# Designing a nanobody against a DUF4404 family protein

A lone histidine supplies the only aromatic ring in this binding site, a largely helical surface that also carries aspartates, arginines and leucines. The target is a DUF4404 family protein from a Betaproteobacteria bacterium, possibly just one domain of it, and the binder is a 121-residue nanobody.

Target sequence: MSEPQNSASTGSERKVDLREVERLVTAIEDDLAKVRSGSADVQALRDEVDSLKQLLDSGATTHEPVHDRLRSLHGLLDTLVDDAIQGARYVAEIGRMLGM

Starting nanobody: QVQLVESGGGLVQAGGSLRLSCAASGFTSPPLLMRWYRQAPGKEREWVAAISAISGRTYYADSVKGRFTISRDNAKNTVYLQMNSLKPEDTAVYYCNVIALDGGGHGVNYWGQGTQVTVSA

The predicted pose of the binder on its target:
């Protein structure tokens, strides 16, 4: 089977490893589940992670929509997260995936 | 340059309604999350409502649930806060906040200047 990640887009296209994205999403989801009382920020993060999971699960598996959602999640984590879920670590991981 | 301009504040009697607007311009990438905060004299700024540009989901502080509605108009790049059944304790300066990426791909909070809402008994 040829790669399901076929993103033969032109230009300086960056590809993300969808398996690595799924691992990351699971890790963030697990950390957010440990927060007992959600501030509005934590609640928004949970919902945005769920949205990314739904994209991955939908079978719409081109890399460009996932790349865009990762960039968005990166921006939210970079600005919303403080001490509760080690946001700096996830920001660094996503940045590496996106070539930042 | 990113600008957020709030409008629609004013003086209103308890039980009344106001609609706040936040016009956004100058972003290099689409907003990610748009929020309203408020600050009453002598108090810390508190979150009121949010809408995700990604999912469209809305979120509210318990103190305003059922009375306030956040919405957006993508064509006008504008966020609204419809405030119904206003109470004197809603008196505050209301601030628009937007999270978006800057030119380097970093998440940044942008703030408006605020609009005064005063609710008289």
């Amino acid at each position: 089977m040829s790669e399901p990640q076929n993103s033969a887009s032109t230009g300086s296209e960056r590809k993300v490893d969808l398996r690595e994205v799924e691992r990351l999403v699971t890790a963030i989801e697990d950390d957010l589940a440990k927060v007992r009382s959600g501030s509005a920020d934590v609640q928004a993060l949970r919902d945005e992670v769920d949205s990314l999971k739904q994209l991955l699960d939908s079978g719409a598996t081109t890399h460009e929509p996932v790349h865009d959602r990762l960039r968005s999640l990166h921006g939210l984590l970079d600005t919303l997260v403080d001490d509760a879920i080690q946001g700096a670590r996830y920001v660094a991981e996503i940045g590496r995936m996106l070539g930042m | 340059q990113v600008q957020l301009v709030e409008s629609g504040g004013g003086l209103v009697q308890a039980g009344g309604s106001l609609r706040l607007s936040c016009a956004a311009s100058g972003f290099t990438s689409p907003p990610l999350l748009m929020r309203w905060y408020r600050q009453a004299p002598g108090k810390e700024r508190e979150w009121v409502a949010a809408i995700s540009a990604i999912s469209g989901r809305t979120y509210y502080a318990d103190s305003v649930k059922g009375r306030f509605t956040i919405s957006r108009d993508n064509a006008k790049n504008t966020v609204y806060l419809q405030m119904n059944s206003l109470k004197p304790e809603d008196t505050a300066v209301y601030y628009c906040n937007v999270i978006a990426l800057d030119g380097g791909g970093h998440g940044v909070n942008y703030w408006g200047q605020g609009t005064q809402v005063t609710v008289s008994a």

All structures and binding outcomes here were computed, and none was measured. Residues are numbered sequentially along each chain, without an antibody numbering scheme.

In the starting model, the binder's L32, L33 and I99 lay against the target's A44 and its stretch from S72 to L80. The binder's R35 and R57 formed salt bridges with target D41 and D47, respectively. Each round mutated the best design so far, called the parent sequence.

## 1. G105A

Applied to this binder, G105A was predicted to be beneficial for binding. The CDR3 glycine had only grazed the target's H74 and M100. Alanine rested against both and made a backbone hydrogen bond to H74, while the binder's neighboring G104 gained one to target R71. The methyl group may have added contact while steadying a glycine-rich loop. G105A entered the parent sequence.

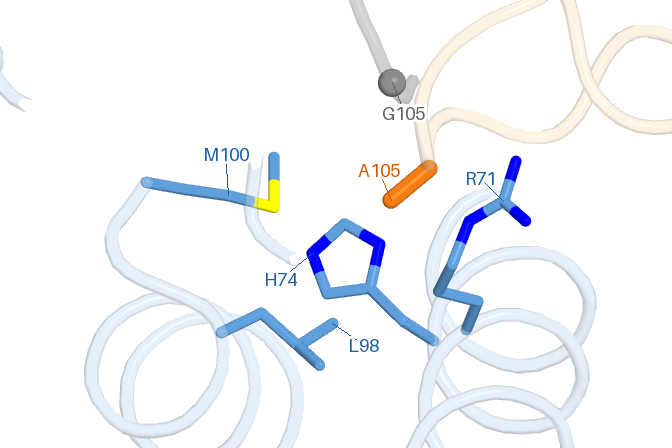
G105A beside target R71, H74, L98 and M100, with the old side chain in gray, the new one in orange and target residues in blue, as in all the close-ups. These views use one predicted model apiece and draw its polar contacts as dashes; the text follows the consensus of the predictions, so the two can differ.

## 2. L33I

With L33I, the binder fell far behind the parent sequence in the predictions. Leucine in CDR1 had touched the target's A44, but the isoleucine variant could not be placed on the target reliably. Isoleucine branches closer to the backbone, so shape may have mattered more than hydrophobicity. L33 was retained.

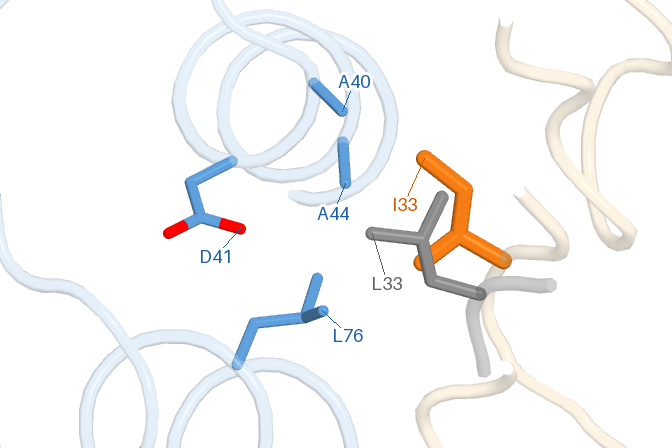
L33I with target A40, D41, A44 and L76.

## 3. L32W

Binding was modelled for L32W, which hurt it severely. This CDR1 leucine had nestled against the target's S72, G75 and L76, and with tryptophan no dependable complex emerged. A bulky indole probably could not fit so near the helix. The mutation was discarded.

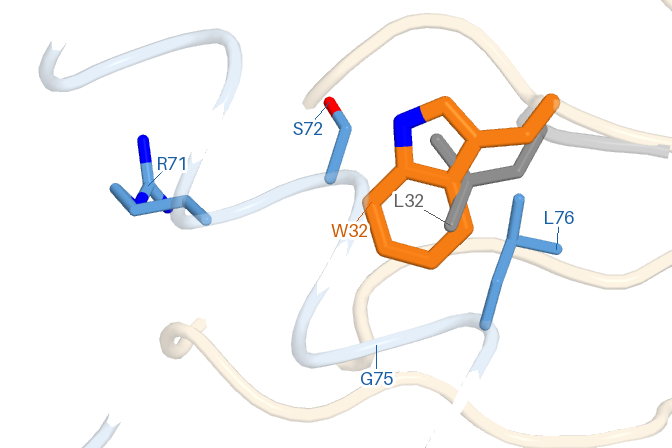
L32W, laid onto the earlier design's pose, with target R71, S72, G75 and L76.

## 4. S29D+I54Y

S29D+I54Y amounted to a predicted upgrade to binding. In CDR1, serine had scarcely reached the target's R71, whereas aspartate formed a salt bridge with it. In CDR2, isoleucine had only brushed target E48, S51 and R69, whereas tyrosine lay against S51 and R69.

Both changes made chemical sense, since a carboxylate complements arginine and an aromatic ring can cover its long side chain. Their contributions could not be separated, and both joined the parent sequence.

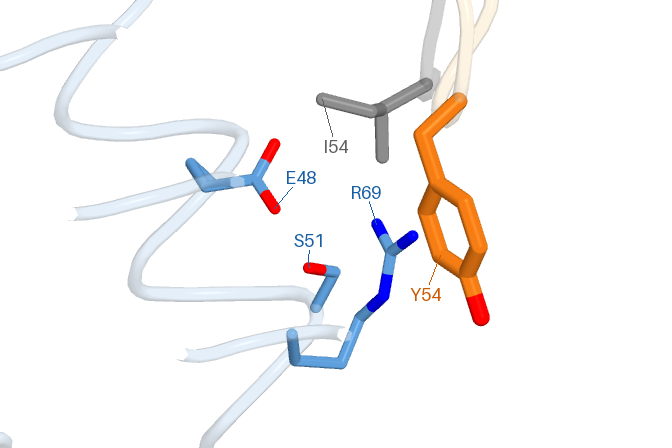
I54Y with target E48, S51 and R69.

## 5. Y59W

For the Y59W variant, predicted binding improved greatly. In the parent sequence, this CDR2 tyrosine had contacted the target's Q43 and hydrogen-bonded to D47. Tryptophan gave up that bond but spread across Q43, A44 and D47. Broad coverage of the helix was apparently worth more than the hydroxyl's interaction. Y59W was carried forward.

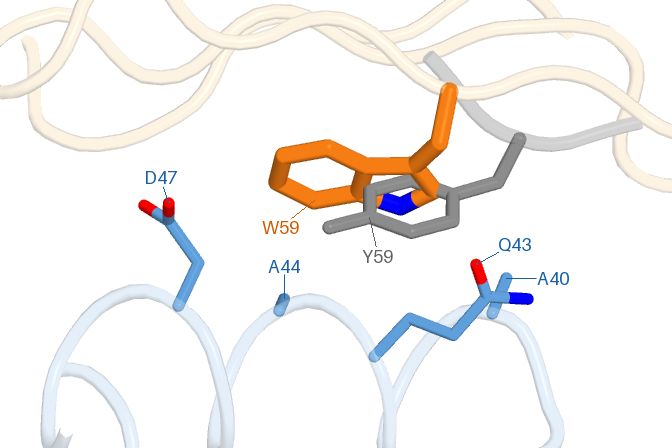
Y59W with target A40, Q43, A44 and D47.

## 6. S52D

In silico, S52D lowered affinity sharply. The CDR2 serine had hydrogen-bonded to the target's D47, and aspartate put a negative charge beside that carboxylate. Repulsion was the likely cause of the decline. Although some contacts appeared elsewhere, the binder's W59 lost touch with D47, and its L33 and I99 with target L76. S52 stayed.

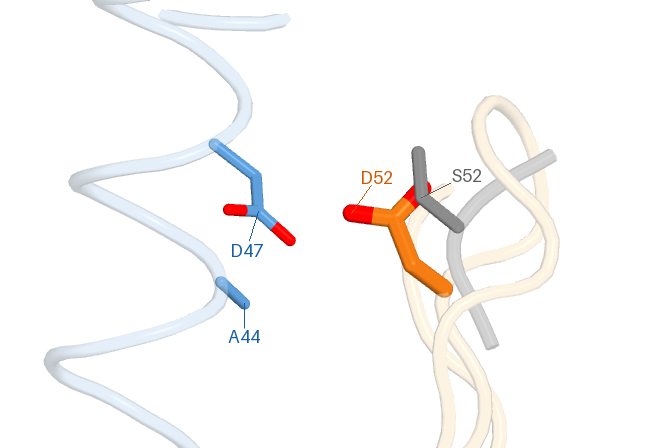
S52D with target A44 and D47.

## 7. R35V+G104S

Together, R35V+G104S were predicted to be neutral for binding. Valine in CDR1 exchanged arginine's salt bridge with target D41 for nonpolar contact with A40. Serine in CDR3 lost glycine's backbone hydrogen bond to target R71 and only skimmed M100.

The new packing may have offset the lost polar interactions, although opposing effects of the two mutations could not be excluded. The parent sequence was unchanged.

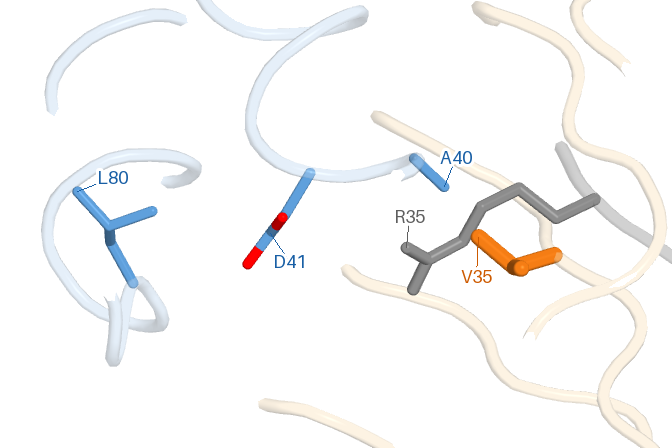
R35V with target A40, D41 and L80.

## 8. G104E

The G104E binder performed much like the parent sequence in the model. Again the backbone hydrogen bond to target R71 disappeared, and the new side chain made only glancing contact with M100. Glutamate formed no salt bridge with R71. Position 104 thus seemed tolerant, perhaps because its side chain had little to do with the target. G104E was not adopted.

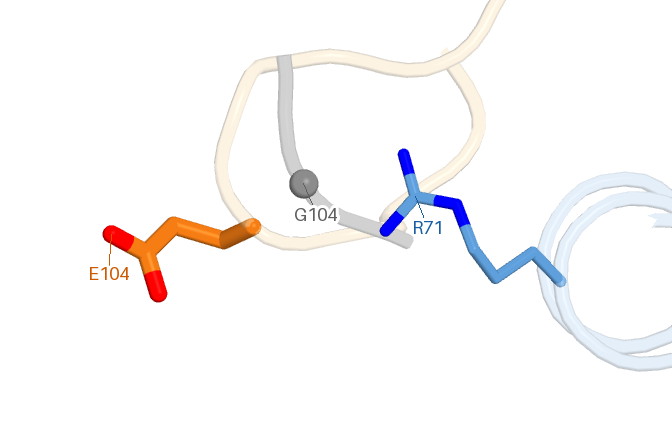
G104E with target R71.

## 9. G107A

Computed binding was evaluated for G107A, which weakened it greatly. Alanine kept this CDR3 glycine's backbone hydrogen bond to target T79 and added contact with G75. Nearby, however, the binder's A105 lost its packing against target H74 and its backbone bond with G75, and the binder's H106 left target M100.

The same losses had accompanied the neutral G104E, so they could not explain the drop alone. The loop may have needed glycine's small size or backbone freedom here. G107 was kept.

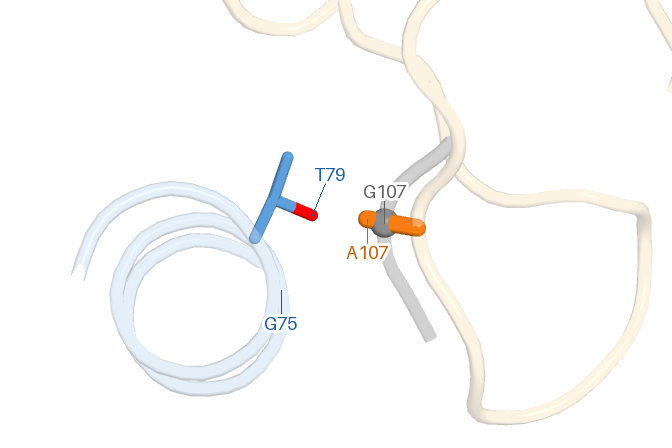
G107A with target G75 and T79.

## 10. I99V

I99V was a major downgrade to predicted binding. Isoleucine in CDR3 had reached the target's L76, T79 and L80, but valine reached only T79. The binder's G107 also shifted its backbone hydrogen bond from target T79 to D78. Removing a single carbon probably left the target's leucines poorly covered, and I99 remained in place.

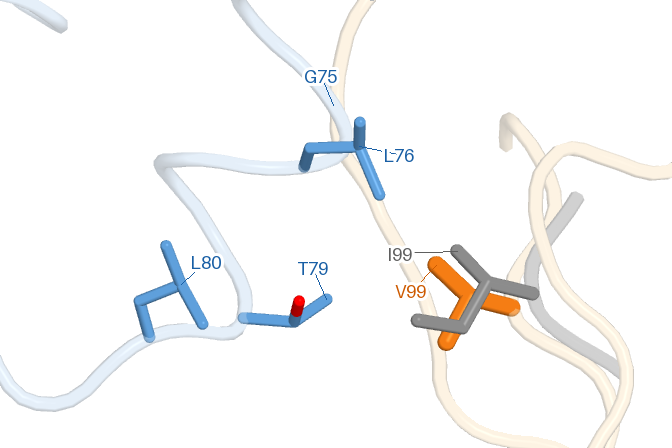
I99V with target G75, L76, T79 and L80.

## 11. R35S

For the R35S variant, modelled binding deteriorated. The salt bridge to target D41 was gone, and serine hardly met A40. The binder's L33 and I99 also slipped off target L76 and L80, respectively.

Set beside round 7, this suggested that position 35 could serve through either charge pairing or nonpolar packing, and that serine offered neither. The comparison was imperfect because valine had been accompanied by G104S. R35 stayed.

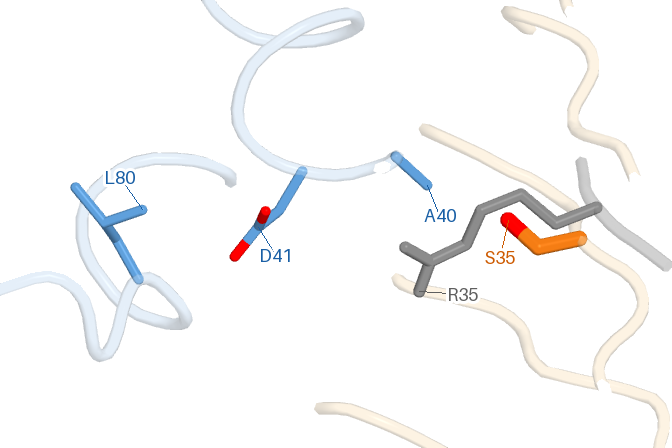
R35S with target A40, D41 and L80.

## 12. W59S

In silico, W59S reduced affinity steeply. Tryptophan's coverage of target Q43, A44 and D47 gave way to faint contact between serine and target G38 and A40. The binder's A50 picked up contact with A40, while its L33 lost target L76. Along with round 5, this pointed to a preference for a large aromatic surface at position 59. W59 was retained.

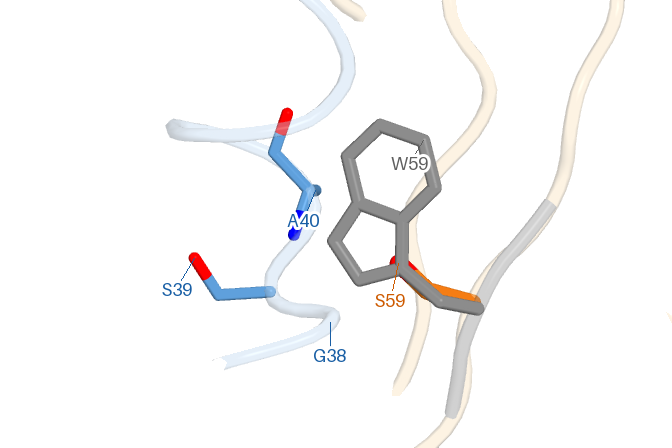
W59S, with the old binder laid onto the new pose, beside target G38, S39 and A40.

## 13. A105G

Applied to the parent sequence, A105G was predicted to leave binding about the same. Glycine kept the backbone hydrogen bond to target H74 but lost the packing against H74 and M100 and the backbone bond with G75.

This reversed round 1 without erasing its gain, which the contacts did not readily explain. Perhaps the methyl group mattered less once the mutations of rounds 4 and 5 were present. A105 remained in the parent sequence.

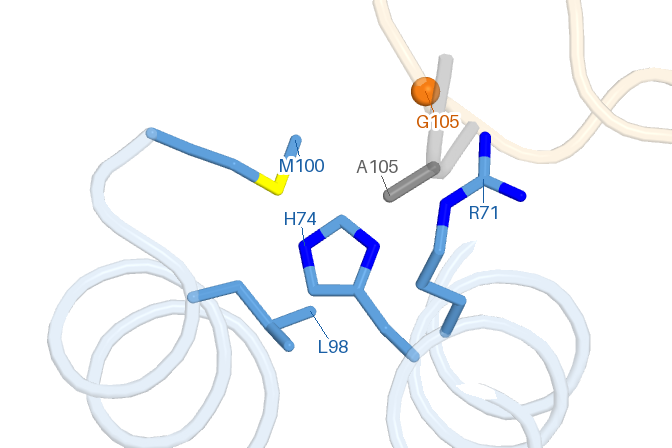
A105G with target R71, H74, L98 and M100.

## 14. R57S

With R57S, the binder roughly matched the parent sequence in predicted binding. The CDR2 arginine had formed salt bridges with target D47 and D50, whereas serine made a hydrogen bond to D47. Salt bridges exposed to water often yield little net energy, which may be why a small hydroxyl sufficed. With no gain, the mutation was set aside.

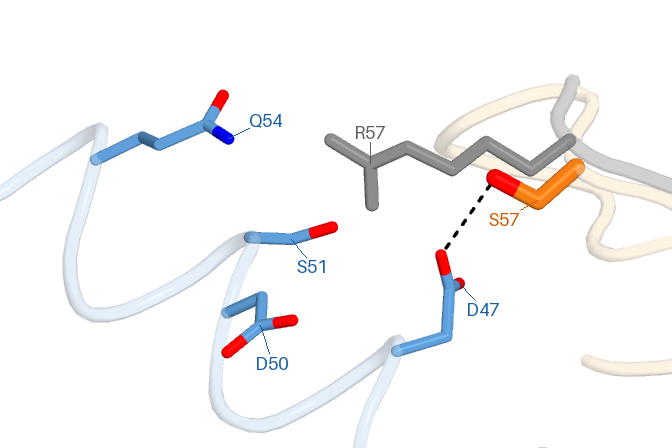
R57S with target D47, D50, S51 and Q54.

## 15. L32M

Binding was computed for L32M, which harmed it badly. Leucine had rested on target S72 and L76, while methionine touched S72 and G75 and missed L76. The binder's A105 and G107 also lost backbone bonds to target G75 and T79, respectively. With both tryptophan and methionine faring poorly, this spot appeared to favor leucine's compact, branched shape. L32 was kept.

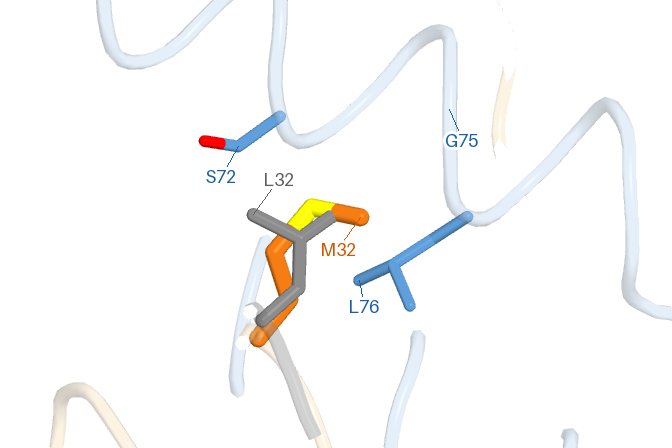
L32M with target S72, G75 and L76.

## 16. L33F+I99L

L33F+I99L came out as a large predicted downgrade. The binder's L33 had contacted target A44 and L76, and its I99 had contacted L76, T79 and L80. The double mutant yielded no trustworthy binding arrangement. Neither mutation could be blamed individually, but both reshaped side chains meeting at L76, consistent with a tight fit there. Both were dropped.

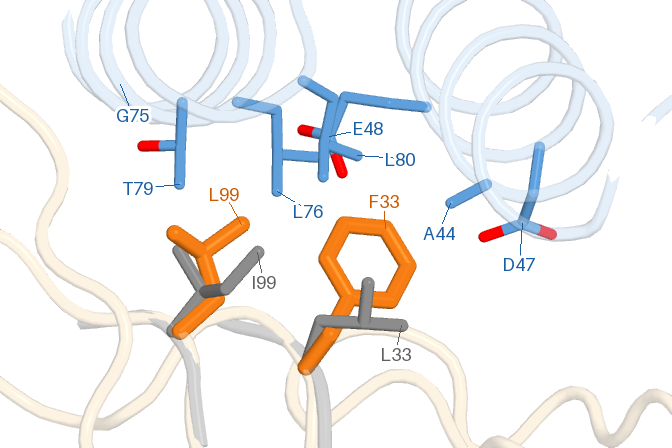
L33F+I99L, laid onto the earlier design's pose, with target A44, D47, E48, G75, L76, T79 and L80.

## 17. D29F+Y54I

For the D29F+Y54I variant, predicted binding declined sharply. Phenylalanine lost aspartate's salt bridge to target R71 and found no lasting partner. Isoleucine touched target E48 in place of tyrosine's partners, S51 and R69. The result supported the pair introduced in round 4, again without showing which member mattered more. D29 and Y54 stayed.

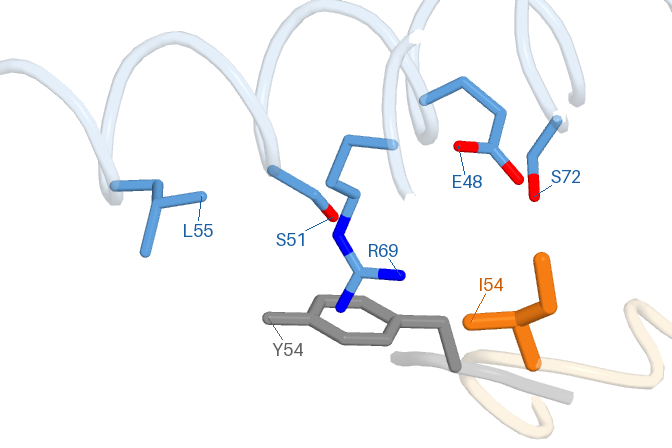
Y54I with target E48, S51, L55, R69 and S72.

## The best design and what the target favors

The best design carried S29D+I54Y+Y59W+G105A. It was predicted to bind far better than the starting nanobody, and its interface was modelled with confidence.

Final sequence: QVQLVESGGGLVQAGGSLRLSCAASGFTDPPLLMRWYRQAPGKEREWVAAISAYSGRTWYADSVKGRFTISRDNAKNTVYLQMNSLKPEDTAVYYCNVIALDGGAHGVNYWGQGTQVTVSA

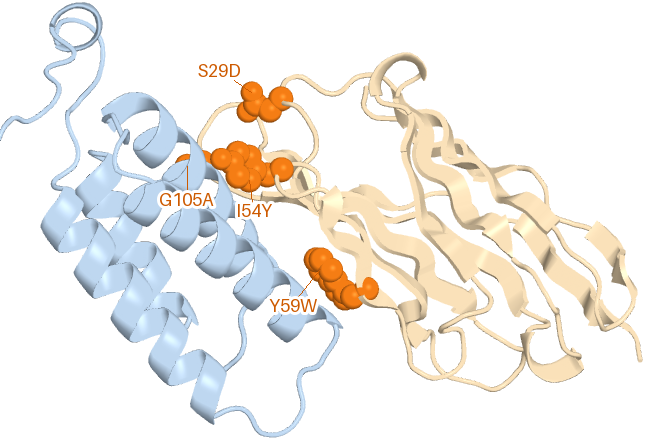
The whole final complex, with the target in pale blue, the binder in pale orange and the side chains that differ from the start as orange spheres.

The predictions favor a closely fitted hydrophobic group around the target's L76, made of the binder's L32, L33 and I99. They also favor tryptophan at binder position 59, covering target Q43, A44 and D47, and a small, uncharged hydrogen-bond donor at 52 facing D47. Glycine is preferred at 107, beside target T79.

The binder's D29 and Y54 are favored as a pair, engaging target R71 and R69. Position 35 appears to need arginine for target D41, or possibly valine against A40. Positions 57, 104 and, in the improved design, 105 tolerated the replacements tried.

The predictions argue against an acidic side chain at 52, serine at 35 or 59, added bulk at 107, and even conservative-looking swaps at 32, 33 and 99.